How does a small antibody hold on to a surface that mixes charged, polar and greasy groups? Carboxylates give up their water reluctantly, aromatic rings ask for a close fit, and this site on an FHA domain-containing protein from a Chloroflexota bacterium offered both, spread over loops and strands. Our binder was a nanobody of 120 residues. Every structure and binding effect here was predicted by computer, and none was measured in a laboratory.

The target sequence: MDTFSTRHMDIQDSGSAMPDHLPPLESDQHILLVFTEQNQHIQFSLDHQMVLGRRCPDNSQPPDVDLATFGAYPAGVSRRHCVLRREAGKLIVMDLGSSNGTKVNDYRLTPHSPFQIVNGDALWLGRLQAWIYFKA

The starting nanobody: QVQLVESGGGLVQAGGSLRLSCAASGSISSMYAMGWYRQAPGKQREVVATSYLGGRLMYADSVKGRFTISRDNDKNTVDLQMNNLKPEDTADYYCRAVRRLSPTSIDEYWGQGTQVTVSS

Modelled complex:
Amino acid sequence: MDTFSTRHMDIQDSGSAMPDHLPPLESDQHILLVFTEQNQHIQFSLDHQMVLGRRCPDNSQPPDVDLATFGAYPAGVSRRHCVLRREAGKLIVMDLGSSNGTKVNDYRLTPHSPFQIVNGDALWLGRLQAWIYFKA
Amino acid sequence: QVQLVESGGGLVQAGGSLRLSCAASGSISSMYAMGWYRQAPGKQREVVATSYLGGRLMYADSVKGRFTISRDNDKNTVDLQMNNLKPEDTADYYCRAVRRLSPTSIDEYWGQGTQVTVSS
Repeated sequence: MDTFSTRHMDIQDSGSAMPDHLPPLESDQHILLVFTEQNQHIQFSLDHQMVLGRRCPDNSQPPDVDLATFGAYPAGVSRRHCVLRREAGKLIVMDLGSSNGTKVNDYRLTPHSPFQIVNGDALWLGRLQAWIYFKA
Repeated sequence: QVQLVESGGGLVQAGGSLRLSCAASGSISSMYAMGWYRQAPGKQREVVATSYLGGRLMYADSVKGRFTISRDNDKNTVDLQMNNLKPEDTADYYCRAVRRLSPTSIDEYWGQGTQVTVSS
């Protein structure tokens, strides 16, 4: 495989039924988001931090992980919605002042305040929901 | 199937305390989450407190420092100690249990609720 053609983020096709098991994580650095309503998932490498959001045509400050293919715009996802960050073996999310907010499970996050995610939590960007998985 | 039964609601003066208890008909030791929710008349149901498997506790901002959730796996109960109660805490309080069936699938159970009224 040509290593320079490998993207640090891959979107996997929704053409197959979601398995009973999660797809294996490609490395200890990878985060898996599973969008059950969209029957899709995405893995990306996270060694420090990545901004999640939706790309805007004016492209002034795009997110690191573009969620547009998961219906981000009608779900109320901001262009730079939240950030995921690794700290001392923990996964942290922080809302970046998004228009419709970020939730973990049923808890709405205070903007700009770090919140620890645990494996299998539901992450909501506006109305877009994903299950989040990673190696601690 | 797990049944949940709440108790301990009632009428209390502002500044007072109540302890709600949720008794489960089966084991709660493997439940992903056990929690309390509330719904005031004409309002949406909102989360109050959650005890997650592994010990993580979460509280709504409006109750932090006043309410304490505790889980007793031996008695299959989840309690909510409510101190310094305010009239805005008046609501029906519901116990919720969540069992994870698979990485992307959960089962949830709700109690019938117990009424808390806080008079000024």

Residues are numbered sequentially along each chain, not by an antibody scheme. Each variant was compared with the template, meaning the best design up to that point.

We began in the binder's CDR2 with Thr50→Glu. The threonine packed against the target's Tyr107 and hydrogen-bonded to it through both side chain and backbone. With this mutation in place, the target was predicted to be engaged far worse than by the template. No reliable bound arrangement emerged. Glutamate is longer and charged, and probably fitted badly into a snug spot near the target's acidic Asp106.

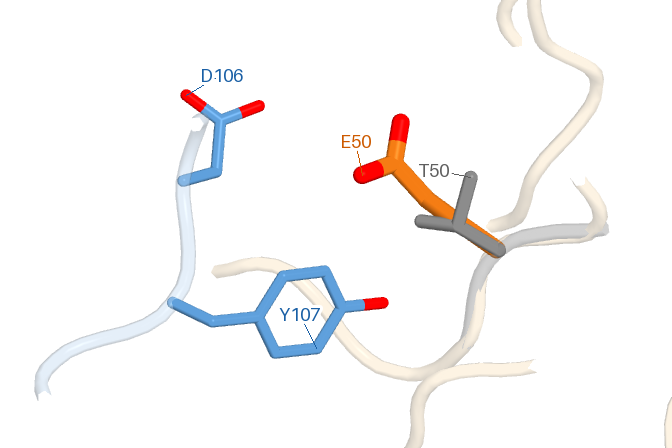
Thr50→Glu superimposed near the target's Asp106 and Tyr107, with the old side chain gray, the new one orange and target residues blue. Dashes in these pictures mark polar contacts in a single prediction; the discussion ignores those that don't recur across predictions.

In CDR3, Thr104→Val changed a residue that lay against the target's Thr36 and Trp131. In simulations of the complex, this variant was predicted to bind more favorably, and it became the template. Valine kept those neighbors, reached the target's Val34 and added a backbone hydrogen bond to Trp131. It has nearly the shape of threonine, with a methyl in place of the hydroxyl, which likely suited this greasy patch.

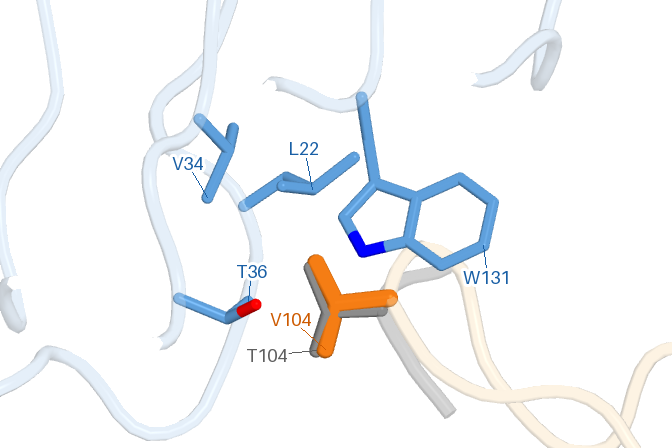
Thr104→Val beside the target's Leu22, Val34, Thr36 and Trp131.

Next door came Pro103→Leu. The proline rested on the target's Leu22 and Tyr133, with a backbone hydrogen bond to the latter. Incorporating leucine was predicted to reduce affinity greatly. It made the same contacts, but the binder shifted and its Val104 lost the backbone bond to Trp131. Proline's ring restrains the backbone, so it may have been holding the loop in register.

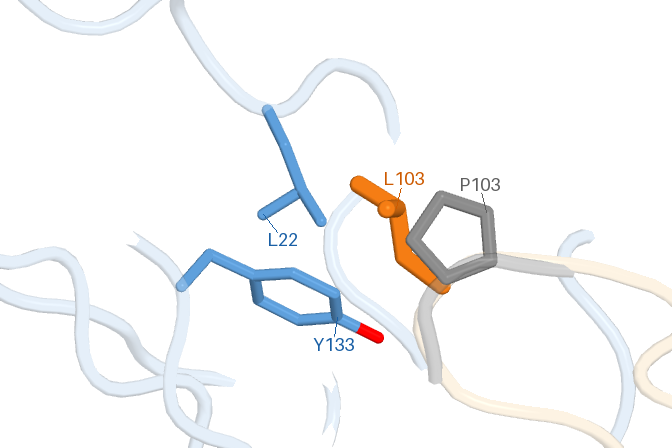
Pro103→Leu superimposed beside the target's Leu22 and Tyr133.

Arg96→Tyr altered the base of CDR3, where arginine formed a salt bridge with the target's Asp106. When tyrosine was introduced, computed binding weakened sharply. The new ring found no lasting partner, and the pose moved. The binder's Tyr32 picked up the target's Val118, but its framework residues Tyr37 and Val47 let go of Asp106. A neutral ring apparently could not stand in for the charge.

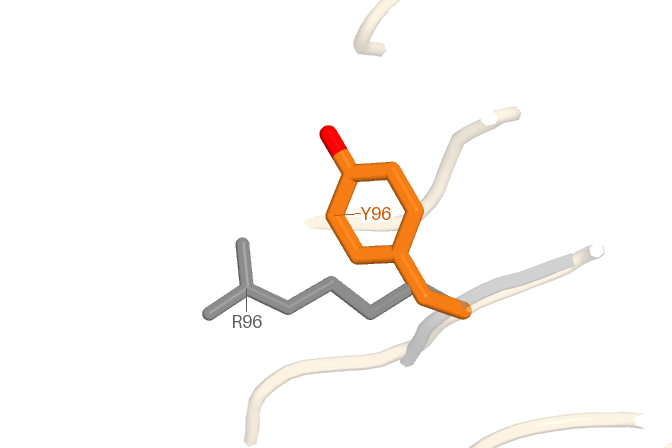
Superimposed side chains for Arg96→Tyr, with no target residue near enough to draw.

Arg96→Leu put an aliphatic side chain in place of that same salt-bridging arginine. With leucine there, the modelled complex was far less favorable than the template's. Leucine made no steady contact with the target, and no other contacts were seen to change, which pointed to the missing ion pair as the likely cost.

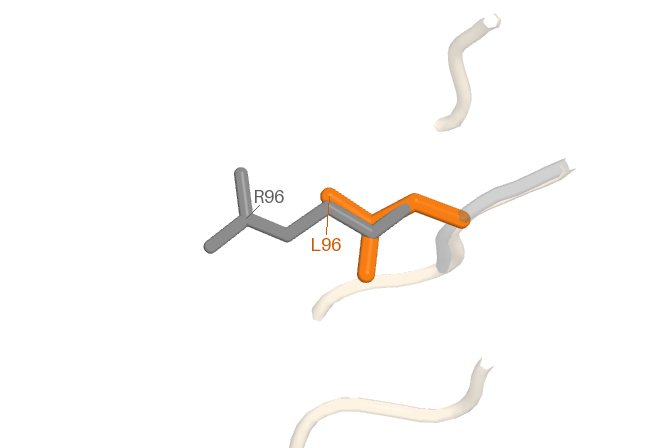
Superimposed side chains for Arg96→Leu, with no target residue near enough to draw.

Ser102→Gly concerned a CDR3 residue with no persistent target contact. In simulations, the variant was predicted to bind less favorably than the template. Glycine made no contact either, yet hydrogen bonds vanished on both sides of it: from the binder's Arg100 to the target's Tyr133, and from the Val104 backbone to Trp131. Glycine's freedom of movement may have loosened the loop.

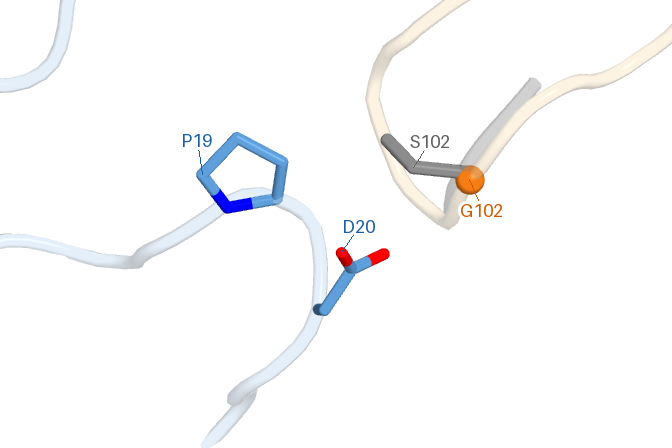
Ser102→Gly superimposed near the target's Pro19 and Asp20.

Arg96→Lys returned us to the partner of the target's Asp106. Incorporating lysine was predicted to boost affinity, and this variant, still carrying Val104, became the template. The salt bridge remained. Lysine's slimmer, more compact charged end may have fitted better, although the contacts alone did not explain the gain.

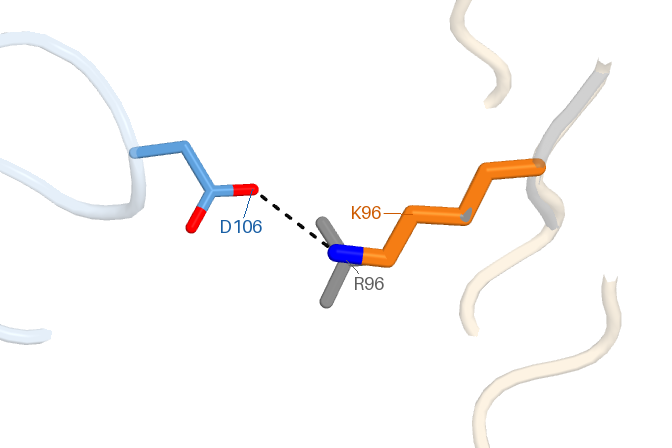
Arg96→Lys superimposed beside the target's Asp106.

In CDR1, Tyr32→Glu replaced a residue that hydrogen-bonded to the target's Asp121. When glutamate was introduced, predicted binding improved, so Glu32 joined Val104 and Lys96 in the template. The glutamate had no steady partner, and the binder's Arg56 lost a hydrogen bond to the backbone of the target's Gln116. Nothing in these contacts accounted for the improvement, though it suggested that the tyrosine's bond was dispensable.

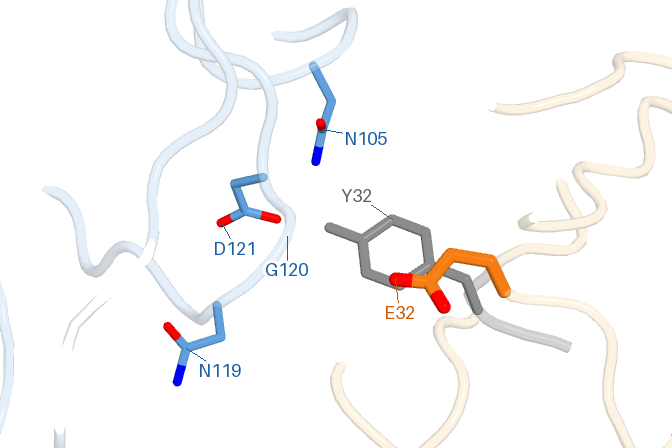
Tyr32→Glu near the target's Asn105, Asn119, Gly120 and Asp121.

Back in CDR2 we had Met58→Ile. The methionine lay against the target's Tyr107 and Phe115, and its backbone hydrogen-bonded to Tyr107. With isoleucine in place, the target was predicted to be engaged about as well as before, and the template kept methionine. All those contacts survived. A backbone bond needs no particular side chain, and either hydrophobic group seemed able to cover the rings.

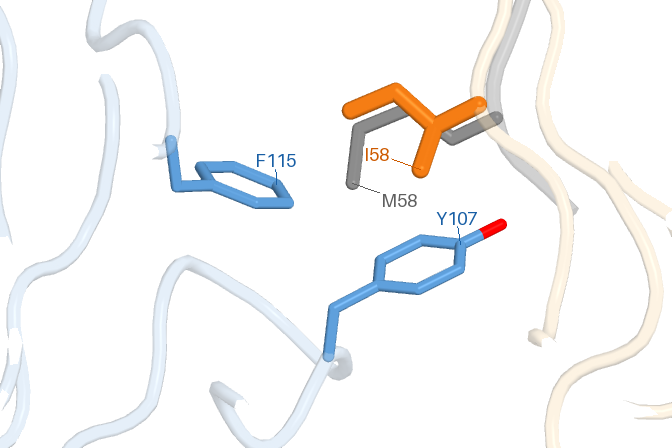
Met58→Ile beside the target's Tyr107 and Phe115.

Tyr52→Phe removed the hydroxyl from a CDR2 residue that hydrogen-bonded to the target's Asn105. This variant's modelled binding was less favorable than the template's. Phenylalanine only grazed Asn105. Since the ring itself was unchanged, the hydroxyl's hydrogen bond was probably what tyrosine contributed.

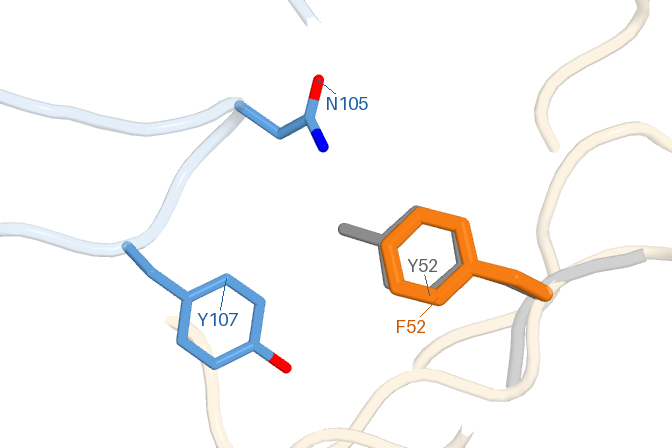
Tyr52→Phe near the target's Asn105 and Tyr107.

Pro103→Leu then came up again, now alongside Lys96 and Glu32, with the proline still on the target's Leu22 and Tyr133. Incorporating it was predicted to reduce affinity, though less drastically than before. Leucine once more reproduced the packing and the backbone bond, so the contacts offered no explanation. The loss of proline's stiffness remained a plausible one.

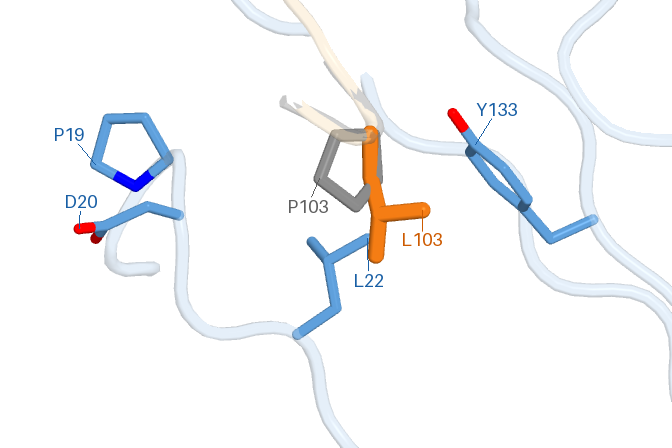
Pro103→Leu near the target's Pro19, Asp20, Leu22 and Tyr133.

Further along the binder's CDR3, Ile106→Ser changed a residue that leaned on the target's Trp131. When serine was introduced, computed binding weakened. Serine had no sustained target contact, and the binder's Arg100 stopped packing on the target's Gly120. A small polar group presumably left bare the part of the indole that isoleucine had covered.

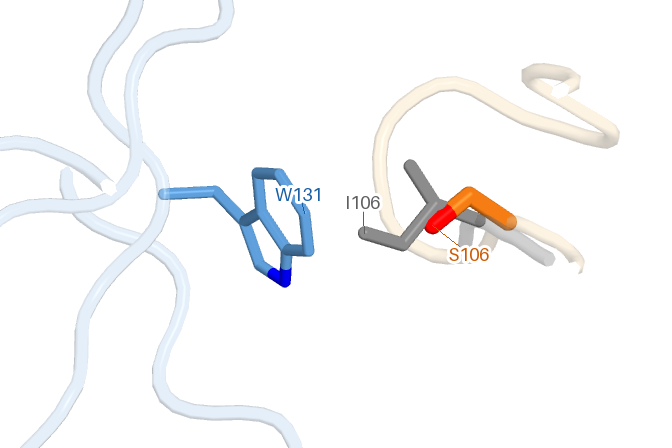
Ile106→Ser beside the target's Trp131.

Thr50→Ala trimmed the CDR2 threonine that packed on and hydrogen-bonded to the target's Tyr107. With alanine in place, predicted engagement was far worse than the template's. No complex could be placed with confidence. As both a larger and a smaller residue had fared badly, the position probably depended on threonine's size, its hydroxyl, or both.

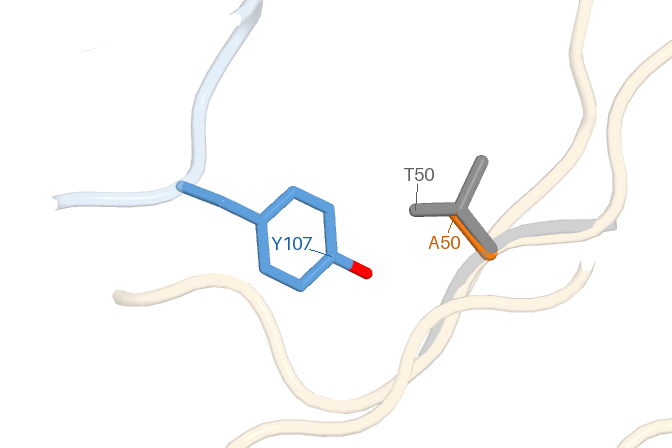
Thr50→Ala superimposed beside the target's Tyr107.

Lys96→His exchanged the lysine that paired with the target's Asp106. In simulations, this variant was predicted to bind far less favorably than the template, and it yielded no trustworthy pose. Histidine is shorter and mostly uncharged at neutral pH. Like tyrosine and leucine, it presumably could not deliver the positive charge that arginine and lysine brought to the aspartate.

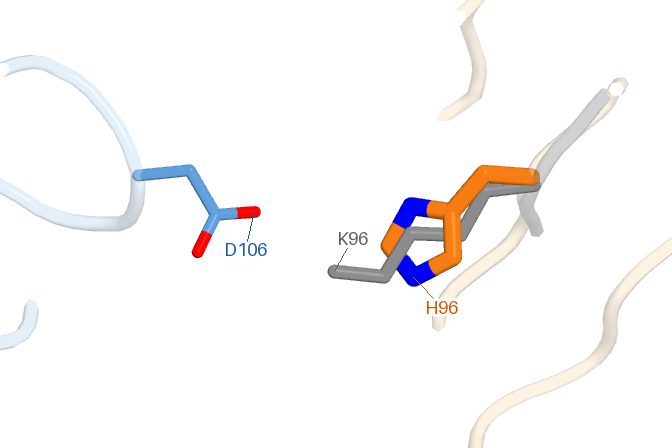
Lys96→His superimposed beside the target's Asp106.

Tyr52→Arg revisited the binder's hydrogen-bond partner for the target's Asn105. Incorporating arginine was predicted to reduce affinity. It formed a salt bridge with the target's Asp121, but the binder's Arg56 gave up its own bridge to that aspartate and its packing on Val118, settling against Gln116 instead. The binder's Glu108 also came close to the like-charged Asp106 of the target. The new ion pair seemed merely to displace an existing one, while the Asn105 bond was lost, as it had been with phenylalanine.

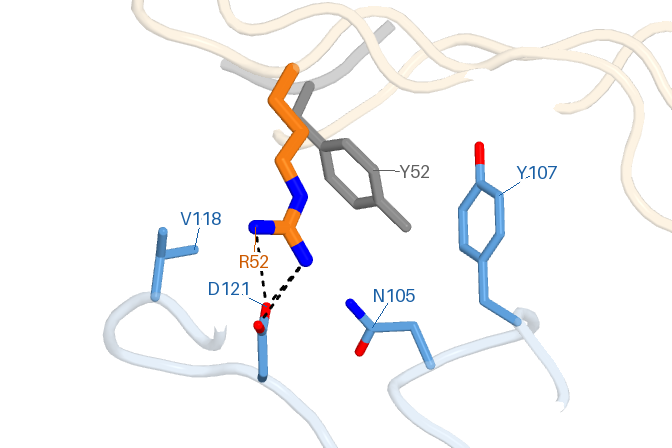
Tyr52→Arg near the target's Asn105, Tyr107, Val118 and Asp121.

The best design overall therefore carried Thr104→Val, Arg96→Lys and Tyr32→Glu. It was predicted to bind far better than the starting nanobody, with a confidently modelled interface.

Its sequence: QVQLVESGGGLVQAGGSLRLSCAASGSISSMEAMGWYRQAPGKQREVVATSYLGGRLMYADSVKGRFTISRDNDKNTVDLQMNNLKPEDTADYYCKAVRRLSPVSIDEYWGQGTQVTVSS

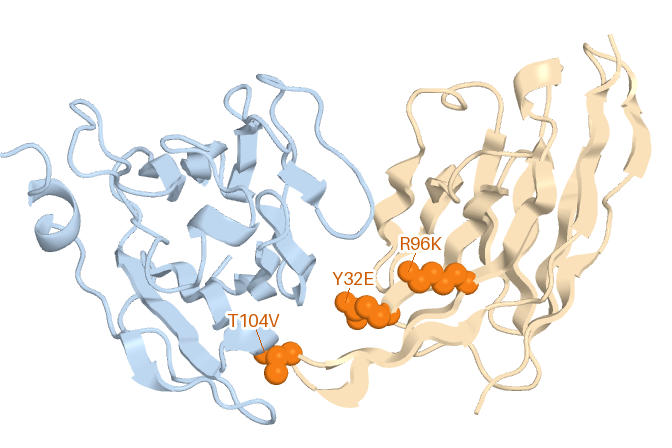
The final complex, with the target pale blue, the binder pale orange and the side chains that differ from the start as orange spheres.

So what did this target want? Around its Asp106, the predictions favored a long, positively charged side chain at binder position 96, lysine ahead of arginine, with the framework's Tyr37 and Val47 alongside. Against its Tyr107 they favored threonine at 50 and a hydrophobic residue at 58, where methionine and isoleucine both served. Its Asn105 was best met by the hydroxyl of Tyr52, leaving Asp121 to the binder's Arg56. On the patch around its Trp131 and Tyr133, they favored nonpolar Val104 and Ile106 in a CDR3 that retained Ser102 and Pro103, with Arg100 reaching the target's Gly120. Glutamate was preferred to tyrosine at 32, for reasons that stayed unclear.

The predictions argued against losing the charge at 96, replacing Thr50, making CDR3 more flexible, stripping the hydrophobic cover from the target's Trp131, or adding a second arginine to compete for its Asp121.